# Nanobody mutations at the surface of a bacterial helical backbone metal receptor

The nanobody covers a surface of the helical backbone metal receptor made mostly of loops, with a short stretch of helix. Aromatic rings, prolines and aliphatic side chains lie there among charged groups.

Target sequence: KENLITPNPKLRACYLIWKDPYMTVGADTFIHDMLSHCGFENVFGNQLRYPVITVDDIRKANPSHLFLSSEPYPFSEKHIEALQKEFPITNIQFV

Starting nanobody: QVQLVESGGGLVQPGRSLRLSCAASGYDFDDYLAAWYRQAPGKQRELVASIPDPTKTNYADSVKGRFTISRDNGKNTVYLQMNSLKPEDTAVYYCNVDLGKYWGQGTQVTVSS

Folding the sequences together gives this model.
């Protein structure tokens, strides 16, 4: 049995909204819906509200993209630099 | 239908206090992130305070030590206590829930002698 060529897989994303601790977005949030609309799979979409997560949780979820919000937490370039050291091949950007 | 209704704005003298309320209906706010924004004439809307859960808060530098955000999930209401008001705090204050999803219509705060 052979499968037909499948479409390109969705890019897998984690969206951070808070630091100390890190918080992300779950399935019942507006940002989750926006990620889906833009063609991303939310790697924490099996959770609700704004889960607290660690760097280890992000590593296990293994997103290809890590989005940092400007609000409510004011992520900056230093935060990208720190996270890029933890996730060298991940696409990390402000949104 | 979801509605956010801000109240508690008004005209006050510098140094005085106001307490804003944001009451929600048609939506369970339990553990959703709530925030207060403000927009002064000719300026962009700016984040004033946010509360992702009852134990975590963040404030704009310009209001730290003067403003306090809080929430009462039992009343489905978010508050902004504004002390030591200054003329630069003059703005329309907006309540937001779920990071941009639901917005109130705003309440005017004017700080002037």

Structures and outcomes are both computed, so every effect on binding should be read as a prediction. Numbering runs sequentially along each chain rather than following an antibody scheme.

All three binding loops (CDR1, CDR2 and CDR3) meet the target, as do the nanobody's framework residues Tyr37 and Leu47. Each round mutates the template, meaning the best nanobody so far, and is judged against it.

## Round 1: Tyr32 to Phe, Lys56 to Leu, Leu99 to Gln

Tyr32 in CDR1 hydrogen-bonds to the target's Asp28 and Arg49 and rests against its Tyr50. Lys56 in CDR2 lies along the target's Trp18, Pro21 and Met23, while Leu99 in CDR3 meets its Ile17, Ile31 and Pro72.

The modeled interface after these mutations is plausibly far less stable, and the starting design remains the template. No reliable pose emerges. Losing the hydroxyl or placing an amide in a hydrophobic patch could be costly, but the effects cannot be separated.

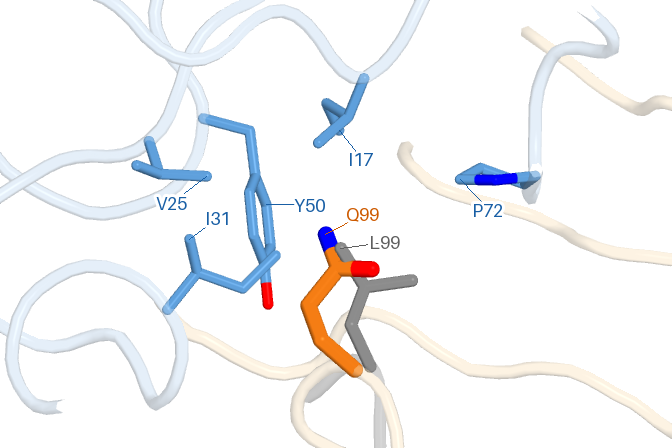
Leu99 to Gln laid onto the earlier pose near target Ile17, Ile31 and Pro72, with the old side chain gray, the new one orange and target residues blue. Each close-up shows one of several predicted models, with close polar atoms joined by dashes; the text follows the consensus of the predictions, so the two can differ.

## Round 2: Tyr32 to Leu

This mutation replaces the ring lying against the target's Asp28, Arg49 and Tyr50.

On its own, it appears to disfavor predicted binding strongly and is discarded. The complex cannot be modeled with confidence. Leucine probably lacks the broad, flat face needed to cover these residues.

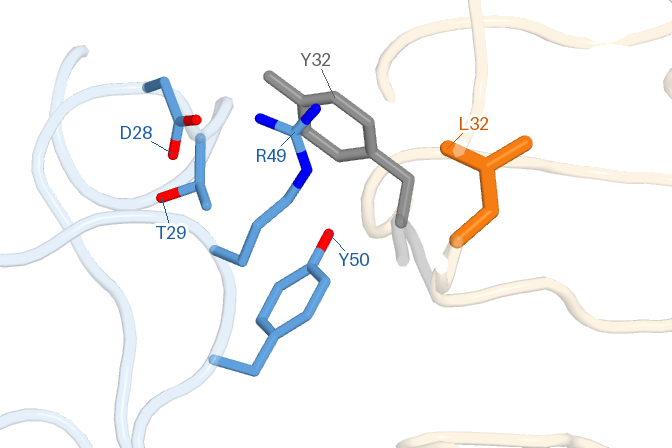
Tyr32 to Leu laid onto the earlier pose beside target Asp28, Arg49 and Tyr50.

## Round 3: Lys101 to Arg

Lys101 in CDR3 leans against Phe30 in a target helix.

The binder bearing arginine is predicted to stick far better and becomes the template. Arg101 keeps the Phe30 contact, hydrogen-bonds to the target's Asp28 backbone and forms a salt bridge with its Asp33. Elsewhere, the binder's Ser50 gains a hydrogen bond to the target's Pro72 backbone, and its Asn58 reaches the target's Pro74. Arginine's longer reach and multiple hydrogen-bond donors likely suit this acidic edge.

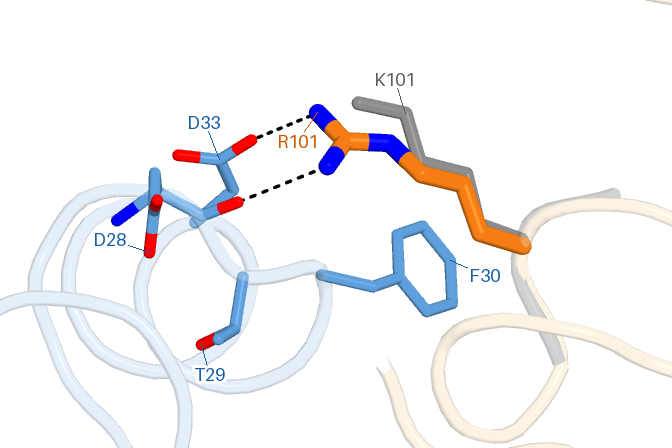
Lys101 to Arg with target Asp28, Phe30 and Asp33.

## Round 4: Leu33 to Phe, Ser50 to Asn, Asp98 to Asn

Leu33 in CDR1 touches the target's Tyr50 and Pro72, and Ser50 in CDR2 bonds to that proline's backbone. Asp98 in CDR3 sits against the target's Thr29 and Phe30, hydrogen-bonding to its Phe30 backbone and Tyr50.

These mutations are predicted to render the binder far less potent at binding and are dropped. The nanobody adopts a different pose, against the target's Cys38, Phe40, Gln93 and Val95. The original fit is presumably disrupted, though no single mutation can be blamed.

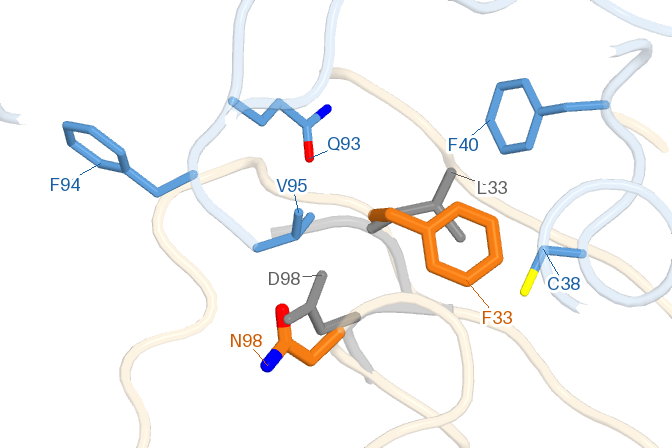
Leu33 to Phe and Asp98 to Asn, with the old binder laid onto the new pose near target Cys38, Phe40, Gln93 and Val95.

## Round 5: Ala34 to Leu

Ala34 in CDR1 has no persistent contact with the target.

The modeled interface after this mutation is plausibly more stable, and Leu34 joins the template. It makes no lasting contact either, and the binder loses hydrogen bonds from Asp30 to the target's Arg49 and from Ser50 to the target's Pro72. The contacts do not explain the gain; better packing within the nanobody is one possibility.

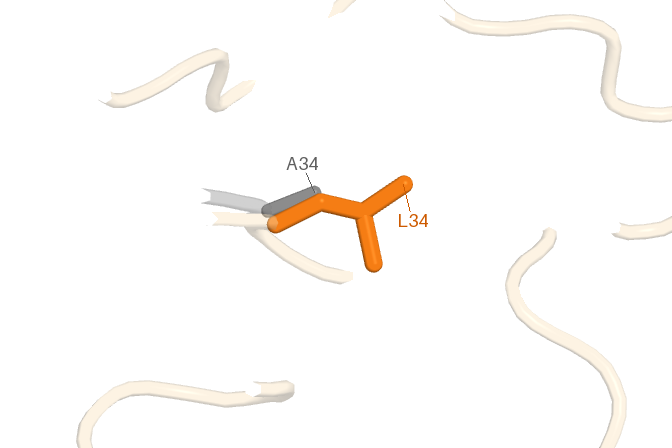
Ala34 to Leu, with no target residue close enough to draw.

## Round 6: Tyr32 to Trp

Tyr32 still hydrogen-bonds to the target's Asp28 backbone and Arg49, with its ring against the target's Tyr50.

Taken alone, the mutation appears strongly unfavorable to predicted binding, so the template stands. No dependable pose is found. The larger indole may not fit with the surrounding loop as it is.

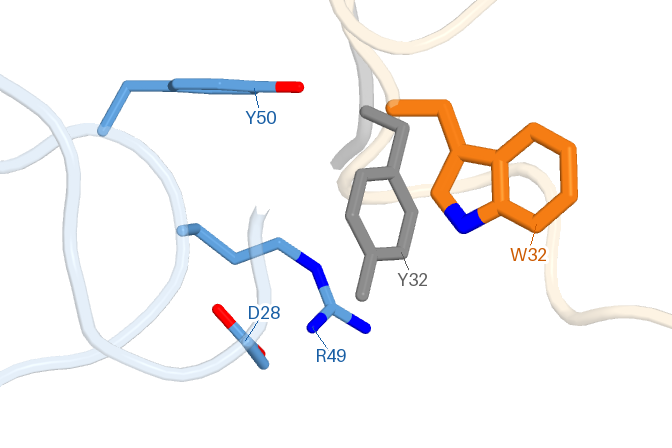
Tyr32 to Trp laid onto the earlier pose beside target Asp28, Arg49 and Tyr50.

## Round 7: Leu33 to Phe

Leu33 nestles against the target's Tyr50 and Pro72, and its backbone hydrogen-bonds to that tyrosine.

The binder bearing phenylalanine is expected to stick far worse and is set aside. Its placement is uncertain. A rigid ring is probably too bulky here, which may also have contributed in round 4.

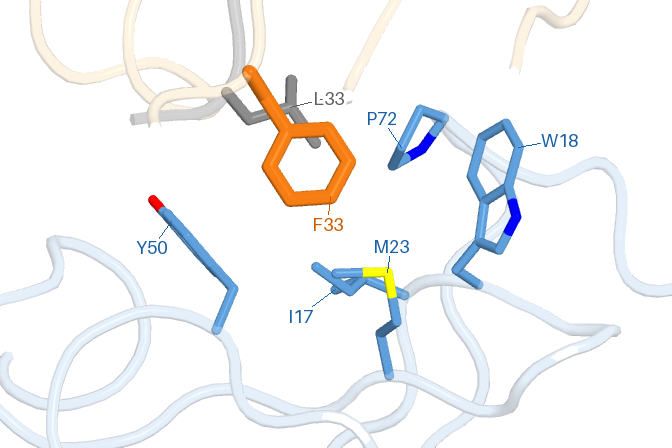
Leu33 to Phe near target Ile17, Trp18, Tyr50 and Pro72.

## Round 8: Arg101 to Asp

In this template, Arg101 bonds to the target's Thr29 backbone, touches its Phe30 and pairs with its Asp33.

Aspartate renders the binder far less potent at binding in the prediction, and arginine stays. No convincing complex forms. The short carboxylate cannot donate hydrogen bonds and is likely repelled by the target's Asp28 and Asp33.

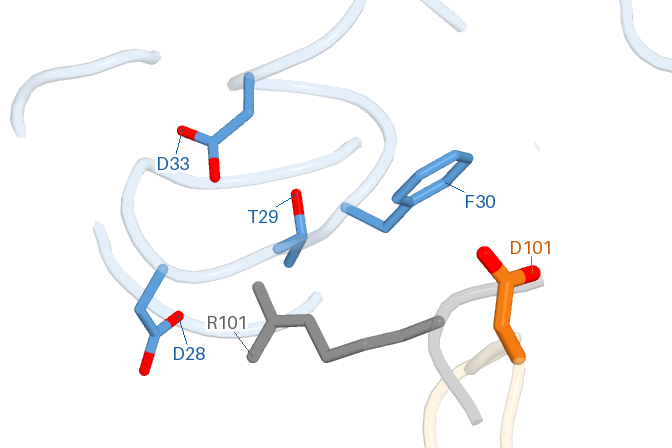
Arg101 to Asp with target Asp28, Thr29, Phe30 and Asp33.

## Round 9: Asp30 to Ala, Asp31 to Gly, Tyr32 to Trp

In CDR1, Asp30 only grazes the target's Arg49, while Asp31 rests against it. Tyr32 contacts the target's Asp28, Arg49 and Tyr50.

The modeled interface after these mutations is plausibly more stable, and all three enter the template. Ala30 and Gly31 just brush the target. Trp32 lacks tyrosine's hydrogen bonds but spreads across the target's Asp28, Thr29, Arg49 and Tyr50, while the binder's Asp98 loses its packing against the target's Phe30.

The same tryptophan fared badly alone in round 6, so one or both neighboring mutations matter. Smaller residues may give the loop the room or flexibility to seat the indole.

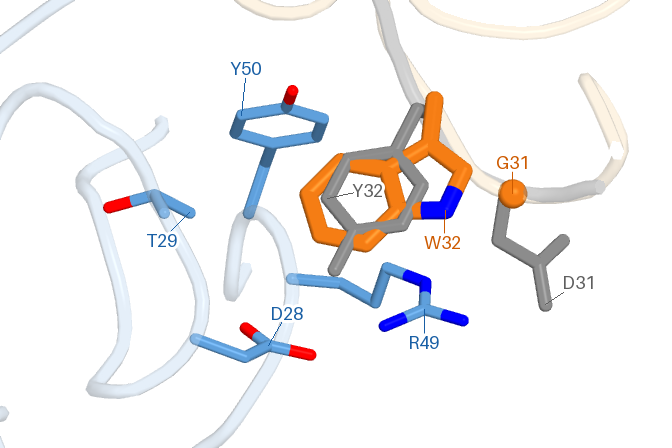
Tyr32 to Trp and Asp31 to Gly with target Asp28, Thr29, Arg49 and Tyr50.

## Round 10: Ser50 to Gly

In the current template, Ser50 touches the target's Pro72 and again hydrogen-bonds to its backbone.

By itself, this mutation appears to disfavor predicted binding and is not kept. Gly50 hardly reaches the proline, suggesting that serine's small polar side chain usefully fills the gap.

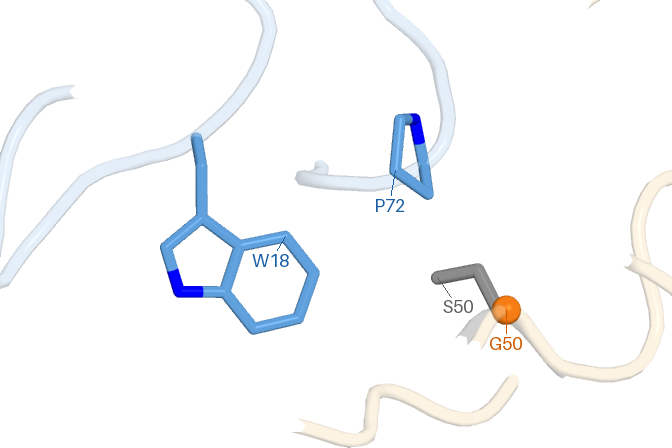
Ser50 to Gly near target Trp18 and Pro72.

## Round 11: Thr57 to Val

Thr57 in CDR2 makes only glancing contact with the target's Trp18.

The binder bearing valine is predicted to stick about as well as the template, which is retained. Val57 is equally peripheral, so exchanging a hydroxyl for a methyl probably matters little.

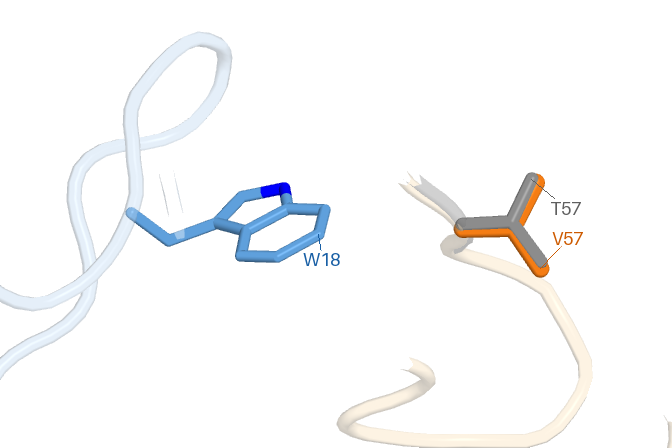
Thr57 to Val beside target Trp18.

## Round 12: Lys56 to Arg, Asp98 to His, Leu99 to Asp

Lys56 lines the target's Trp18, Pro21 and Met23. Asp98 hydrogen-bonds to the target's Phe30 backbone and Tyr50, and Leu99 sits among its Ile17, Ile31 and Pro72.

Together, the mutations are expected to leave the binder far less potent at binding and are rejected. No trustworthy pose results. Burying a charge in Leu99's hydrophobic patch is a likely cost, although it is not tested separately.

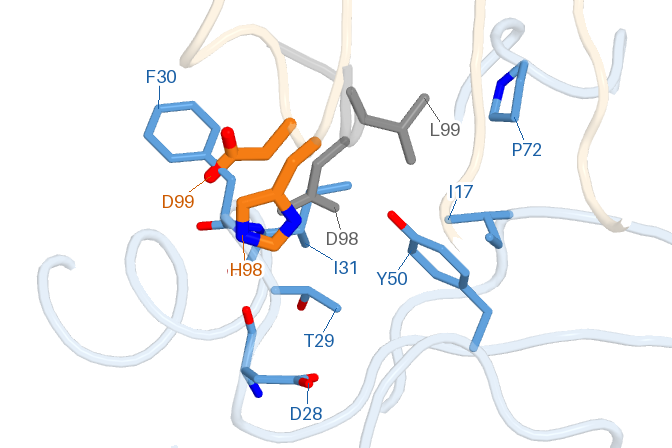
Asp98 to His and Leu99 to Asp laid onto the earlier pose near target Ile17, Phe30, Ile31, Tyr50 and Pro72.

## Round 13: Gly31 to Phe, Asp98 to Asn, Arg101 to Trp

Gly31 skims the target's Arg49 and Tyr50, and Asp98 bonds to the target's Phe30 backbone and Tyr50. Arg101 now bonds to the target's Asp28 backbone and lies against its Phe30.

The modeled interface is plausibly far less stable, so the template is unchanged. The nanobody cannot be placed reliably. Added bulk in CDR1 and the loss of both CDR3 charges could each contribute.

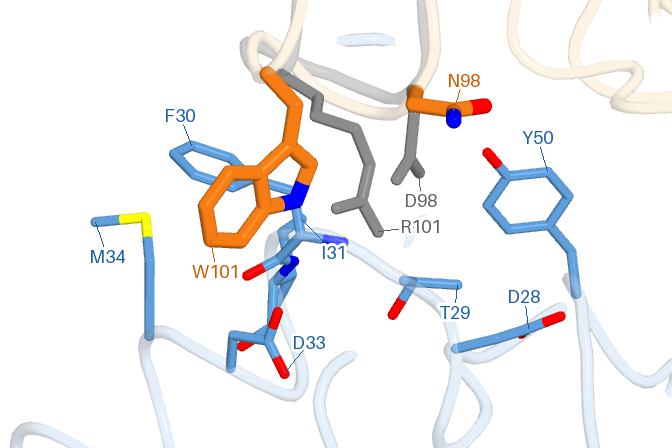
Arg101 to Trp and Asp98 to Asn laid onto the earlier pose near target Asp28, Phe30, Asp33 and Tyr50.

## Round 14: Asp98 to Leu

Asp98 touches the target's Thr29 and hydrogen-bonds to its Phe30 backbone and Tyr50.

In isolation, leucine appears to weaken predicted binding greatly and is discarded. The model finds no settled pose. A hydrocarbon side chain would leave the target's polar groups without a partner, consistent with a preference for a compact hydrogen-bond acceptor.

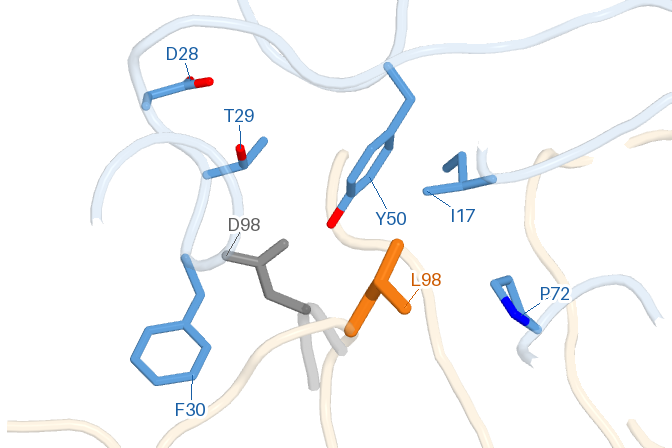
Asp98 to Leu laid onto the earlier pose near target Thr29, Phe30 and Tyr50.

## Round 15: Arg101 to Phe

Arg101 spans the target's Phe30 ring and Asp28 backbone.

The binder bearing phenylalanine is predicted to stick far worse, and Arg101 remains. Phe101 still meets the target's Phe30 but loses the hydrogen bond. Ring contact apparently cannot replace arginine's charge and donors.

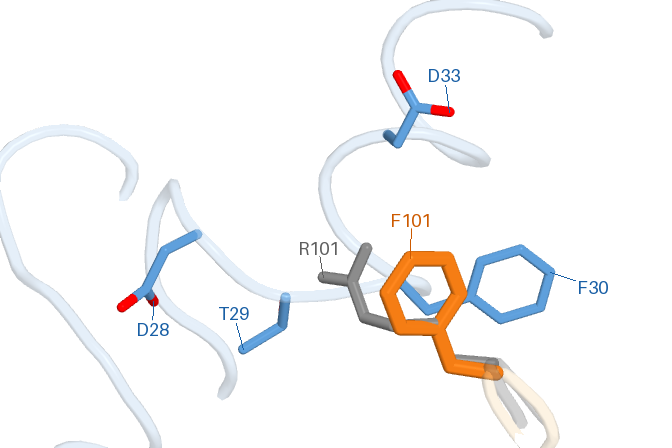
Arg101 to Phe with target Asp28, Phe30 and Asp33.

## Round 16: Gly31 to Tyr, Ser50 to Glu, Thr57 to Val

Gly31 lightly contacts the target's Arg49 and Tyr50, Ser50 bonds to its Pro72 backbone, and Thr57 grazes its Trp18.

These mutations render the binder far less potent at binding in the model and are not adopted. No credible pose appears. Val57 was about neutral alone, so suspicion falls on the bulky Tyr31, the charged Glu50 facing a backbone carbonyl, or both.

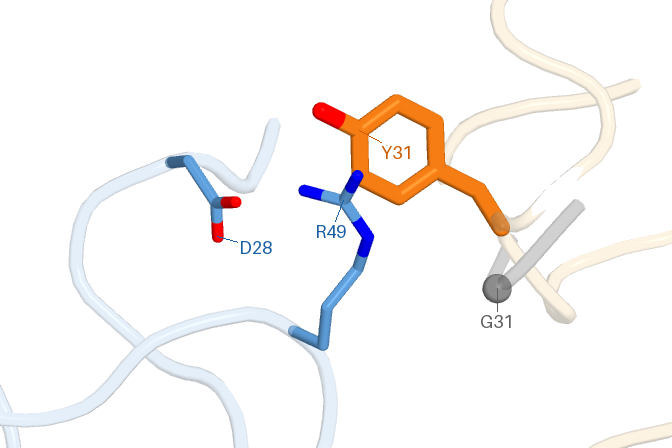
Gly31 to Tyr laid onto the earlier pose beside target Asp28 and Arg49.

## Round 17: Leu33 to Asp

Leu33 lies against the target's Tyr50 and Pro72, with a backbone hydrogen bond to the tyrosine.

The modeled interface after this mutation is plausibly far less stable, and leucine is kept. The new aspartate preserves both interactions with the target's Tyr50 but loses its Pro72. Together with round 7, this suggests the site needs a medium-sized hydrophobic residue.

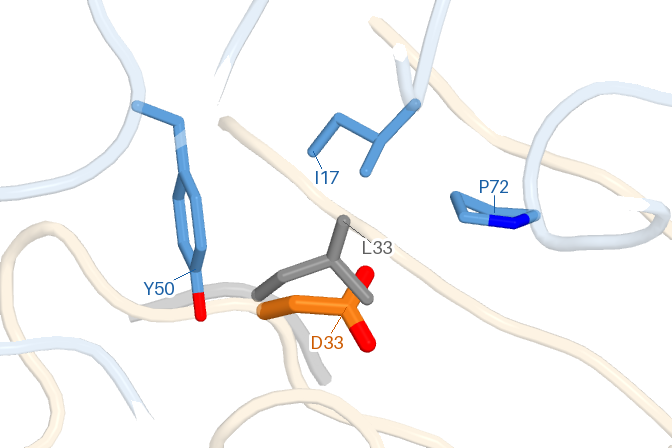
Leu33 to Asp near target Ile17, Tyr50 and Pro72.

## Round 18: Arg101 to Tyr

Arg101 donates a hydrogen bond to the target's Asp28 backbone while resting on its Phe30.

On its own, tyrosine appears to disfavor predicted binding strongly and is dropped. Like phenylalanine, it retains only the Phe30 contact. Its hydroxyl is apparently no substitute for a guanidinium group.

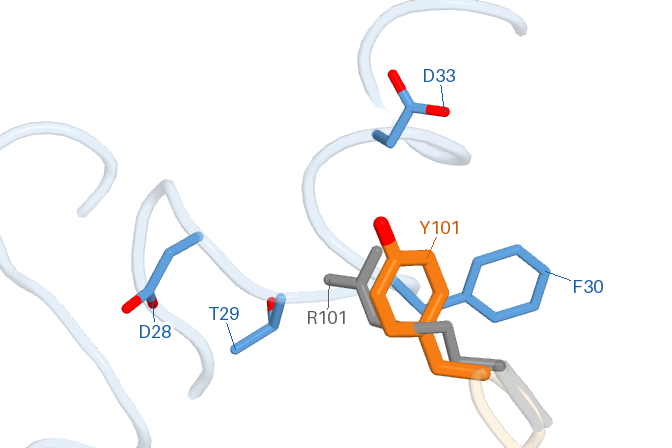
Arg101 to Tyr with target Asp28, Phe30 and Asp33.

## The best design

The best design is the template from round 9, carrying Asp30 to Ala, Asp31 to Gly, Tyr32 to Trp, Ala34 to Leu and Lys101 to Arg. Its interface is modeled with confidence, and it is predicted to bind far better than the starting nanobody.

Final nanobody: QVQLVESGGGLVQPGRSLRLSCAASGYDFAGWLLAWYRQAPGKQRELVASIPDPTKTNYADSVKGRFTISRDNGKNTVYLQMNSLKPEDTAVYYCNVDLGRYWGQGTQVTVSS

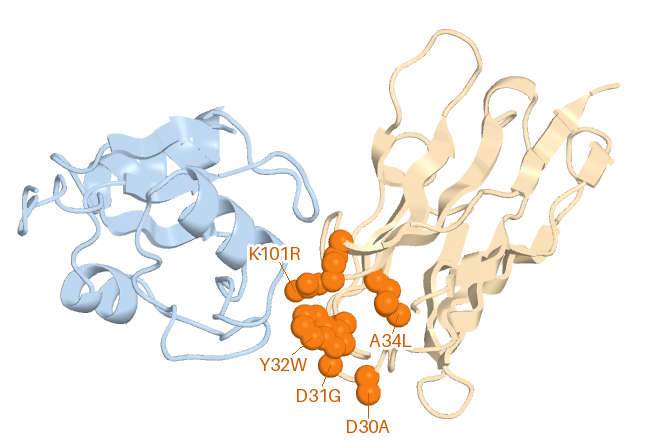
The whole final complex, with the target pale blue, the binder pale orange and side chains that differ from the start shown as orange spheres.

## What the target wants from a binder

Around the target's Asp28, Phe30 and Tyr50, the predictions favor arginine at binder position 101, aspartate at 98 and a large aromatic at 32. Tryptophan is favored there in the company of Ala30 and Gly31, but not alone. Around the target's Pro72, they favor leucine at binder position 33 and a small hydrogen-bond donor, serine, at 50. Leucine at 34 also helps, without direct contact.

The binder's Leu99 covers the target's Ile17, Ile31 and Pro72, and its Lys56 lies along the target's Trp18, Pro21 and Met23. Both are mutated only in combinations, so their individual requirements remain uncertain. Binder residues Tyr37, Leu47, Pro52 and Asn58 complete the interface untested, while position 57 tolerates valine.

The predictions argue against acidic or aromatic residues at binder positions 33 and 101, leucine at 32 or 98, and glycine at 50. With less certainty, they also discourage polar residues at 99 and bulky ones at 31.